# Substitutions in a minibinder against a major latex protein

The target was a Bet v I/Major latex protein domain-containing protein from Cucurbitaceae.

Target sequence: MAQIAKISEQLQLKSSAHKFYDFFTNKMDSLIQMFPHIFTSYKILEGNGFAHASVIHIKYNIGGPAEMKERLAFDDANKSIAFEVFEGDLLRDFEVFKMKMQVNNEKGSNGSLVNWSIEFVKANEDVAAPHQYLTIAAQTSKTLDDYLCNN

Starting binder sequence: MSRAALEYAFDLVQALLDFFRAGGDEDNPEIRAQFARLQERYDGFPPEEREELDEIAEKQVDFFRRPFRR

Folding the sequences together gives this model.
Amino acid sequence: MAQIAKISEQLQLKSSAHKFYDFFTNKMDSLIQMFPHIFTSYKILEGNGFAHASVIHIKYNIGGPAEMKERLAFDDANKSIAFEVFEGDLLRDFEVFKMKMQVNNEKGSNGSLVNWSIEFVKANEDVAAPHQYLTIAAQTSKTLDDYLCNN
Amino acid sequence: MSRAALEYAFDLVQALLDFFRAGGDEDNPEIRAQFARLQERYDGFPPEEREELDEIAEKQVDFFRRPFRR
Repeated sequence: MAQIAKISEQLQLKSSAHKFYDFFTNKMDSLIQMFPHIFTSYKILEGNGFAHASVIHIKYNIGGPAEMKERLAFDDANKSIAFEVFEGDLLRDFEVFKMKMQVNNEKGSNGSLVNWSIEFVKANEDVAAPHQYLTIAAQTSKTLDDYLCNN
Repeated sequence: MSRAALEYAFDLVQALLDFFRAGGDEDNPEIRAQFARLQERYDGFPPEEREELDEIAEKQVDFFRRPFRR
């Protein structure tokens, strides 16, 4: 693990941190269905739905069809979610891949700030950092925020 | 699919959000213009990408039409 790296991206939301976080805890199946160009199907392998310690098998398309299994960790007090990938196509390129979402209320506003980060270890030097996953997370977050503001 | 097709799919989700926010009014001129611009981009994709985009669009429309998605 000598080469653990981290990248992150942050964006401002119109929604409160509570409202944005609650969509992930209560409506993650709707989130997946909103973006069928990214998420083609999913299955709960362990746990009761999209909950803390659940294991999810996701089929997705980011530059081609792929799939992964990930473990979810919810931290309600801090409004954060970790997605630890332990099996799947992206592990050909990454020995470690853990994505995290953190949302906090923004000082002086009714909105919030969401931070997406990825901790990773490249399988070899030729592997690019996984920026495309942050770009997708940011795009989905922007669309979800617009959805929440009008529903 | 290509980056351009992925960007089109995201813009289509936004257009659907705008459409349903406007009460689903097919005659709204701003909505019609938005979809006309998307149609122009769609026409520029290869046939195999258009097939993928058609399947995606159907699922997107189905999502926004379903009452339990709220």

All structures and binding outcomes described here are computer predictions rather than measurements.

1. The first mutant changed arginine 66 to glutamate in the binder's third helix, where the arginine had donated a hydrogen bond to the target's Gln33. Predicted binding was about the same, and the starting design remained the running best. Glu66 made no lasting contact with the target, which suggested that the hydrogen bond had contributed little.

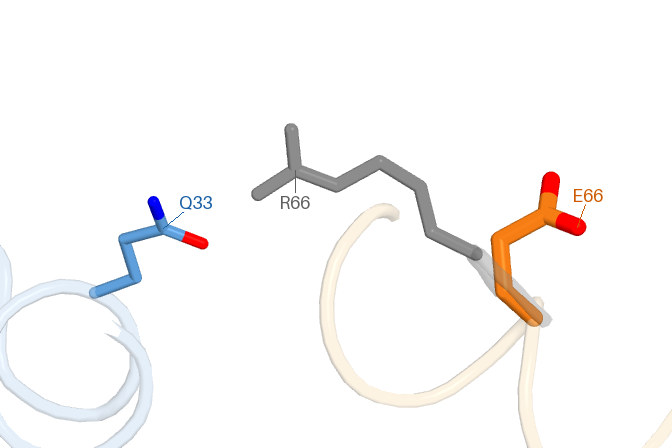
Arginine 66 to glutamate beside the target's Gln33, with the old side chain in gray, the new one in orange and target residues in blue. In every panel, a dashed line is a polar contact in that particular model; the discussion ignores those that don't recur across predictions.

2. In the first helix, alanine 9 to isoleucine replaced a methyl group that lay against the target's His37. The modelled interface deteriorated, and the substitution was dropped. The mutant could not be placed reliably on the target, so its contacts were unknown. A larger, β-branched side chain may have been too bulky for so close an approach to the histidine.

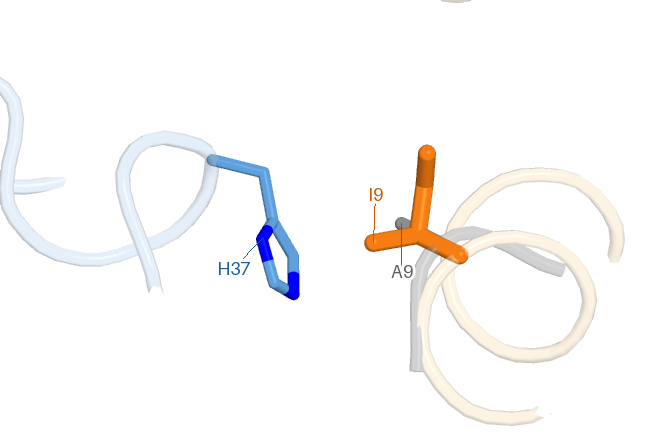
Alanine 9 to isoleucine, with the target's His37.

3. Next came phenylalanine 10 to valine. The binder's aromatic ring had rested among the target's Phe35, His37, Ile38, Ile136, Gln139 and Thr140. The result was a predicted loss, and Phe10 was retained. No dependable binding arrangement emerged. Valine, though also hydrophobic, was probably too short to reach across a site formed by both a target loop and a target helix.

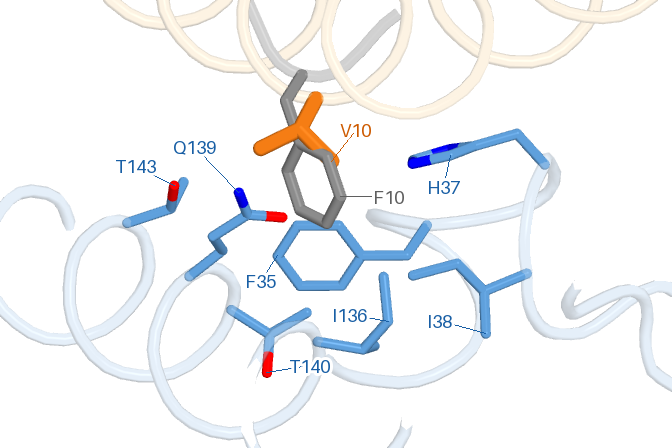
Phenylalanine 10 to valine among the target's Phe35, His37, Ile38, Ile136, Gln139, Thr140 and Thr143.

4. Proline 67 to glutamate altered a residue near the end of the third helix that had no persistent target contact. The modelled interface improved greatly, and this mutant became the running best. Glu67 lay against the target's Tyr147 and hydrogen-bonded to it. Elsewhere in the binder, Val13 gained contact with target Phe35, while Phe64 drew back from Tyr147. A carboxylate is a good partner for a tyrosine hydroxyl, and removing proline, which cannot donate a backbone hydrogen bond, may also have steadied the helix.

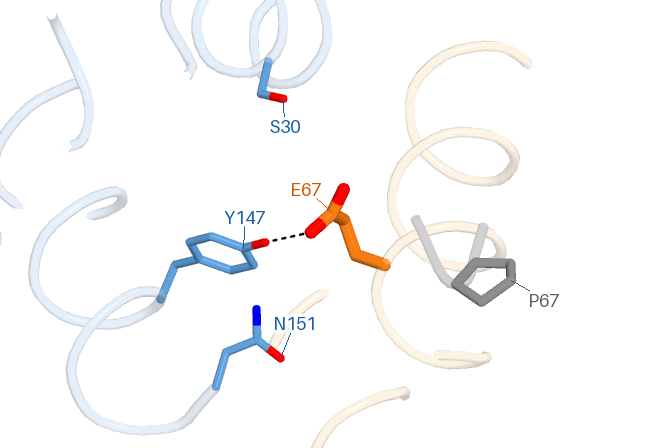
Proline 67 to glutamate near the target's Ser30, Tyr147 and Asn151, with the earlier binder superimposed on the new pose.

5. Aspartate 62 to alanine removed a charge from the third helix, at a position with no regular partner on the target. Predicted binding hardly moved, and the running best stood. Ala62 likewise stayed clear of the target, so the position appeared to play little part in recognition.

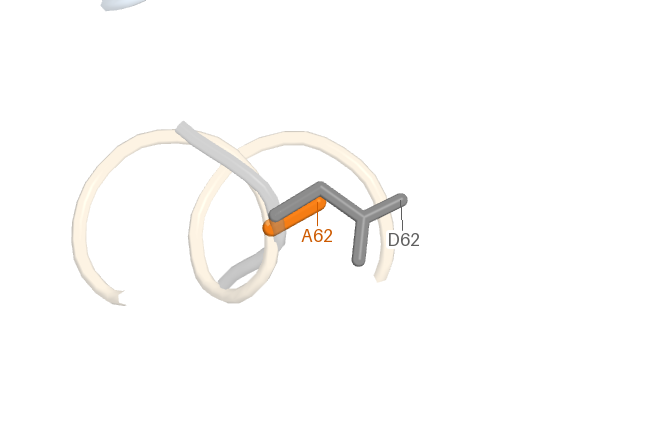
Aspartate 62 to alanine, with no target residue near enough to be drawn.

6. Phenylalanine 64 to arginine exchanged a binder ring that by now only grazed the target's Met34 and Tyr147. This mutant was a much poorer predicted binder and was set aside. Its position on the target was uncertain, and such faint contacts did not explain so large a loss. The ring may have supported the binder's own fold, or a charge may have been unwelcome beside these largely nonpolar target residues.

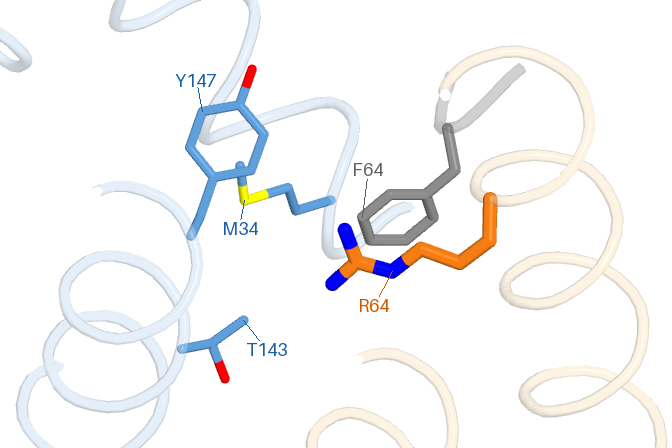
Phenylalanine 64 to arginine, with the target's Met34, Thr143 and Tyr147.

7. Valine 13 to asparagine put a polar group in the first helix, where the valine had leaned on the target's Phe35. A predicted gain followed, making this the running best. Asn13 kept that contact, added one with target His37 and hydrogen-bonded to the backbone of target Met34. The binder's Gln14 and Leu17 engaged target Thr143, the former by a hydrogen bond, and its Phe64 settled against Met34. Its Phe10 lost touch with Phe35, and its Asp18 no longer lay near the like charge of target Asp146. The short amide probably helped by satisfying a backbone group that valine could not bond to.

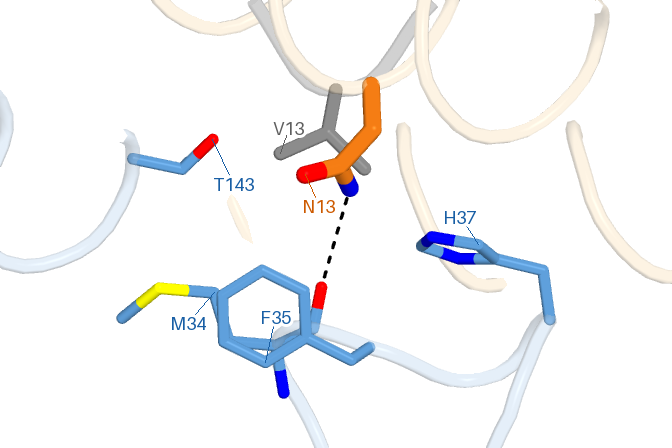
Valine 13 to asparagine, with the target's Met34, Phe35, His37 and Thr143.

8. A double mutant combined alanine 9 to valine with arginine 66 to glutamine. The alanine had touched the target's His37, and the arginine had hydrogen-bonded to its Gln33. The modelled interface deteriorated sharply, and neither substitution was kept. No trustworthy pose was obtained. Crowding by valine seemed the likelier cause, given the earlier results with Ile9 and Glu66, but this mutant did not separate the two effects.

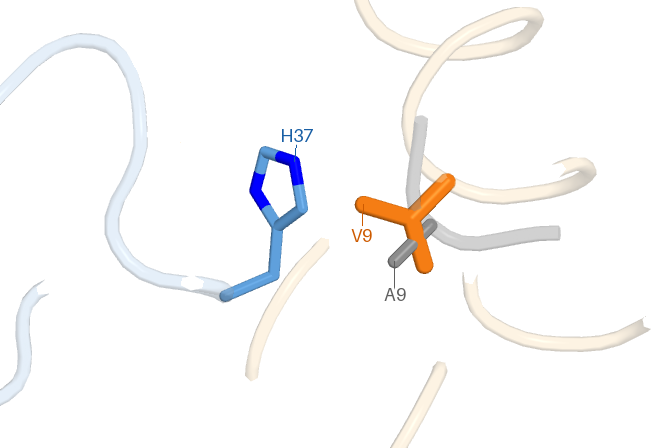
Alanine 9 to valine, one of the paired substitutions, with the target's His37.

9. Leucine 17 to alanine shortened a first-helix side chain that had spanned the target's Thr143, Asp146 and Tyr147. There was a large predicted loss, so the leucine stayed. The model could not settle on a placement for this mutant. Those target residues lie together on one face of a helix, and a methyl group presumably left bare much of the surface that leucine had covered.

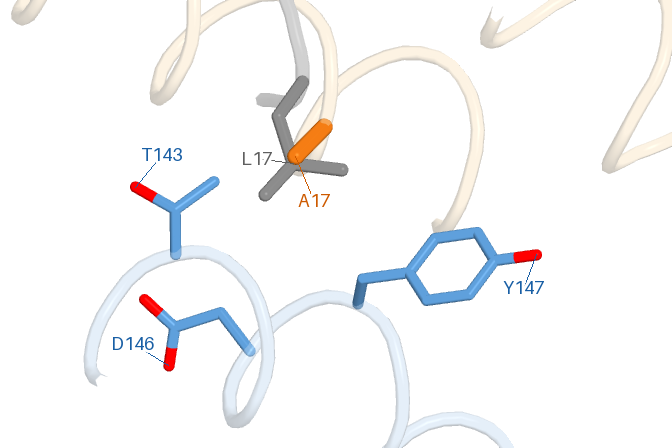
Leucine 17 to alanine, facing the target's Thr143, Asp146 and Tyr147.

10. With asparagine 13 to tryptophan, the binder exchanged the amide that had bonded to the backbone of target Met34 and nestled against Phe35 and His37. The mutant was a far poorer predicted binder, and Asn13 was retained. No convincing complex was modelled. The indole was probably too large for a space that had accepted valine and asparagine, and unlikely to reproduce the backbone hydrogen bond.

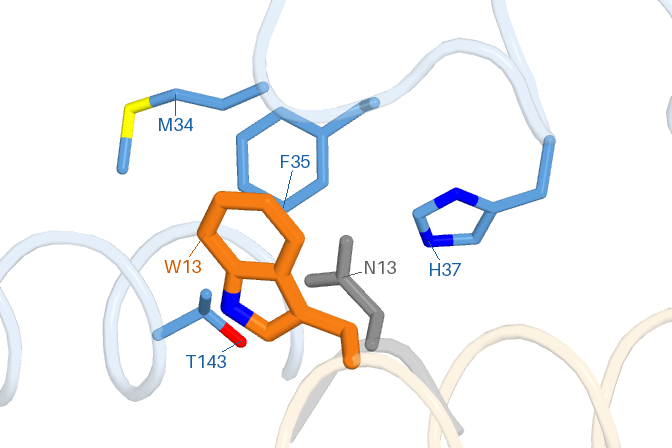
Asparagine 13 to tryptophan, with the target's Met34, Phe35, His37 and Thr143.

11. Phenylalanine 10 to leucine replaced the binder ring that, in the running best, contacted the target's His37, Ile38, Ile136 and Gln139. The modelled interface deteriorated markedly, and the substitution was discarded. Leu10 reached only His37, and a new contact between the binder's Met1 and target Asn61 did not compensate. Together with the valine mutant, this suggested that the site needed the length and flat face of the ring as well as its hydrophobicity.

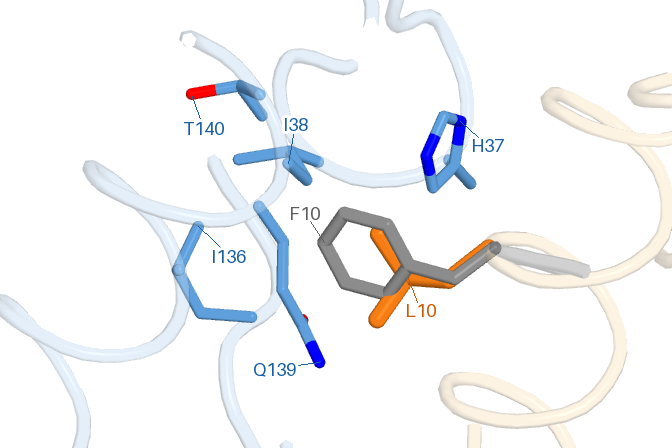
Phenylalanine 10 to leucine among the target's His37, Ile38, Ile136, Gln139 and Thr140.

12. Alanine 9 to glycine was paired with arginine 21 to alanine, both in the first helix. Ala9 had lain against target His37. Arg21 had formed a salt bridge with target Asp146 and touched Asn150, while sitting near the like charge of target Lys14. Predicted binding was essentially unchanged, and the pair was not adopted. Gly9 only brushed His37, Ala21 still met Asn150, and the binder's Phe68 gained contact with target Asn150 and Asn151. Relief from repulsion and the new packing may have offset the lost salt bridge, although the individual effects were unresolved.

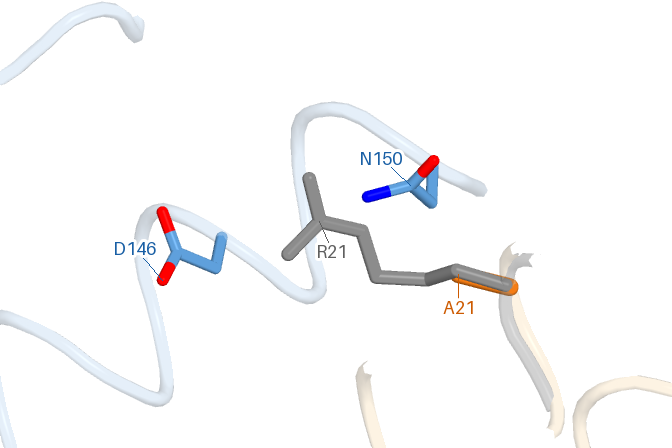
Arginine 21 to alanine, one of the paired substitutions, with the target's Asp146 and Asn150.

13. Phenylalanine 63 to tyrosine added a hydroxyl to a third-helix ring that had sat against the target's Ser30, Gln33 and Met34. The outcome was a predicted loss, and Phe63 stayed. Tyr63 hydrogen-bonded to Ser30 and still touched Gln33 and Met34, but the binder's Leu17 parted from target Thr143 and its Arg21 lost the salt bridge to Asp146. Accommodating the hydroxyl may have shifted the binder, costing more in the first helix than the new bond returned.

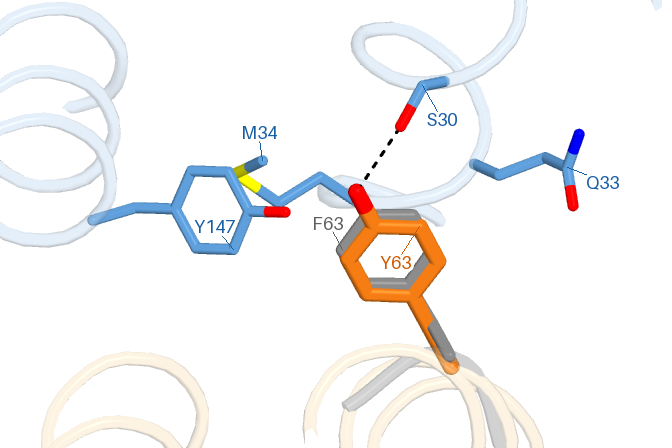
Phenylalanine 63 to tyrosine, with the target's Ser30, Gln33, Met34 and Tyr147.

14. Glutamine 60 to glutamate introduced a charge in the third helix, where the glutamine had touched the target's Pro36 and hydrogen-bonded to His37. The modelled interface neither improved nor deteriorated appreciably, and Gln60 remained in the running best. Glu60 preserved both interactions, probably because it has nearly the same shape and can also accept a hydrogen bond. Elsewhere, the binder's Leu6 lost contact with His37, and its Asp18 again approached target Asp146.

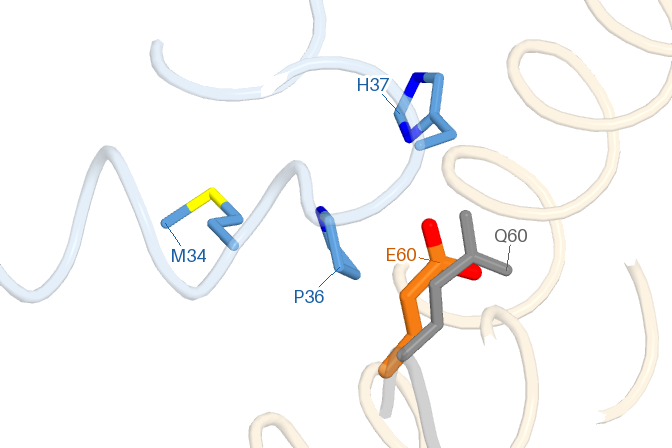
Glutamine 60 to glutamate, with the target's Met34, Pro36 and His37.

15. Arginine 21 to alanine was combined with glutamine 60 to methionine. The arginine had paired with target Asp146, touched Asn150 and lain near Lys14, while the glutamine had met target Pro36 and bonded to His37. This mutant was a better predicted binder and became the running best. Ala21 kept contact with Asn150, which the binder's Phe68 now also reached, and Met60 lay along Pro36 and His37. The binder's Asp18 came close to Asp146. Methionine's flexible, nonpolar chain plausibly suited the two target rings, but neither substitution was tested alone, so the gain belonged to the pair.

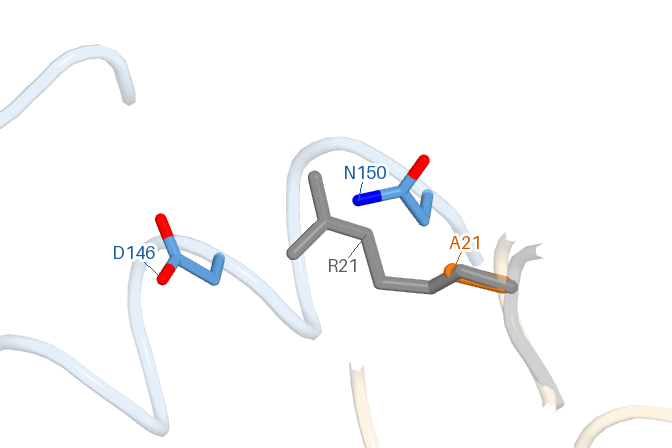
Arginine 21 to alanine, one of the paired substitutions, beside the target's Asp146 and Asn150.

16. Glutamate 52 to threonine shortened a third-helix residue that had made only glancing contact with the target's Asn61. Neither a gain nor a loss was evident in the prediction, and the running best was unchanged. Thr52 had no consistent target partner, which implied that this edge of the interface contributed little.

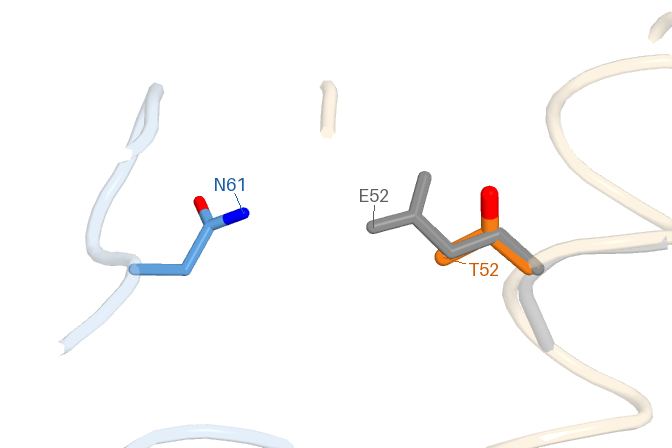
Glutamate 52 to threonine, with the target's Asn61.

17. Isoleucine 56 to threonine made a third-helix side chain smaller and more polar where it had rested on the target's Pro36 and His37. Predicted binding held level, and the substitution was not carried forward. Thr56 touched the same residues, perhaps because its β-branched shape preserved the part of isoleucine that mattered.

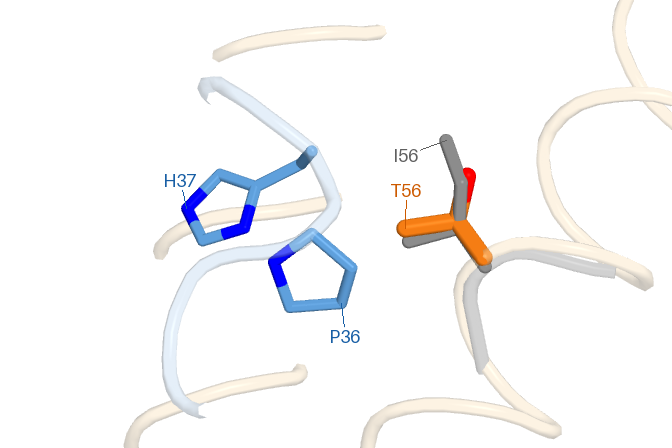
Isoleucine 56 to threonine, with the target's Pro36 and His37.

The best design overall was mutant 15, which carried valine 13 to asparagine, arginine 21 to alanine, glutamine 60 to methionine and proline 67 to glutamate. It was a far better predicted binder than the starting design, and its interface was modelled with confidence.

Final binder sequence: MSRAALEYAFDLNQALLDFFAAGGDEDNPEIRAQFARLQERYDGFPPEEREELDEIAEKMVDFFRREFRR

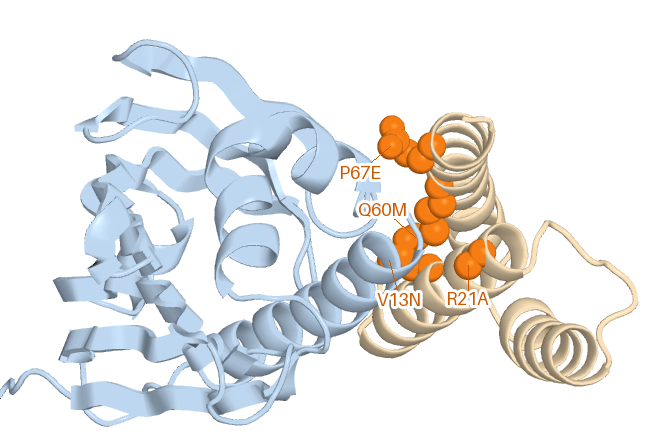
The final complex, with the target in pale blue, the binder in pale orange and the side chains that differ from the start as orange spheres.

The predictions favored a binder whose first and third helices held the target's Met34 to Ile38 segment and the helical face running from Ile136 to Asn150. In the binder's first helix, they favored phenylalanine at position 10, reaching from target His37 and Ile38 to Ile136, Gln139 and Thr140, and leucine at 17, covering Thr143, Asp146 and Tyr147. Position 13 did best with a compact amide bonded to the Met34 backbone, and position 9 with a very small residue beside His37.

In the third helix, the predictions favored glutamate at position 67 to bond with target Tyr147, and phenylalanines at 63 and 64 against Met34. Methionine at 60, lying on Pro36 and His37, was favored in combination with alanine at 21, even at the price of a salt bridge. Binder positions 52, 56, 62 and 66 tolerated the single substitutions tried.

The features to avoid, according to the predictions, were branched bulk at binder position 9, smaller aliphatic residues at 10, a large aromatic ring at 13, truncation at 17, an added hydroxyl at 63, arginine at 64 and proline at 67. New hydrogen bonds accompanied predicted gains at positions 13 and 67, but the loss at 63 suggested that such a bond helped only when the rest of the interface could accommodate it.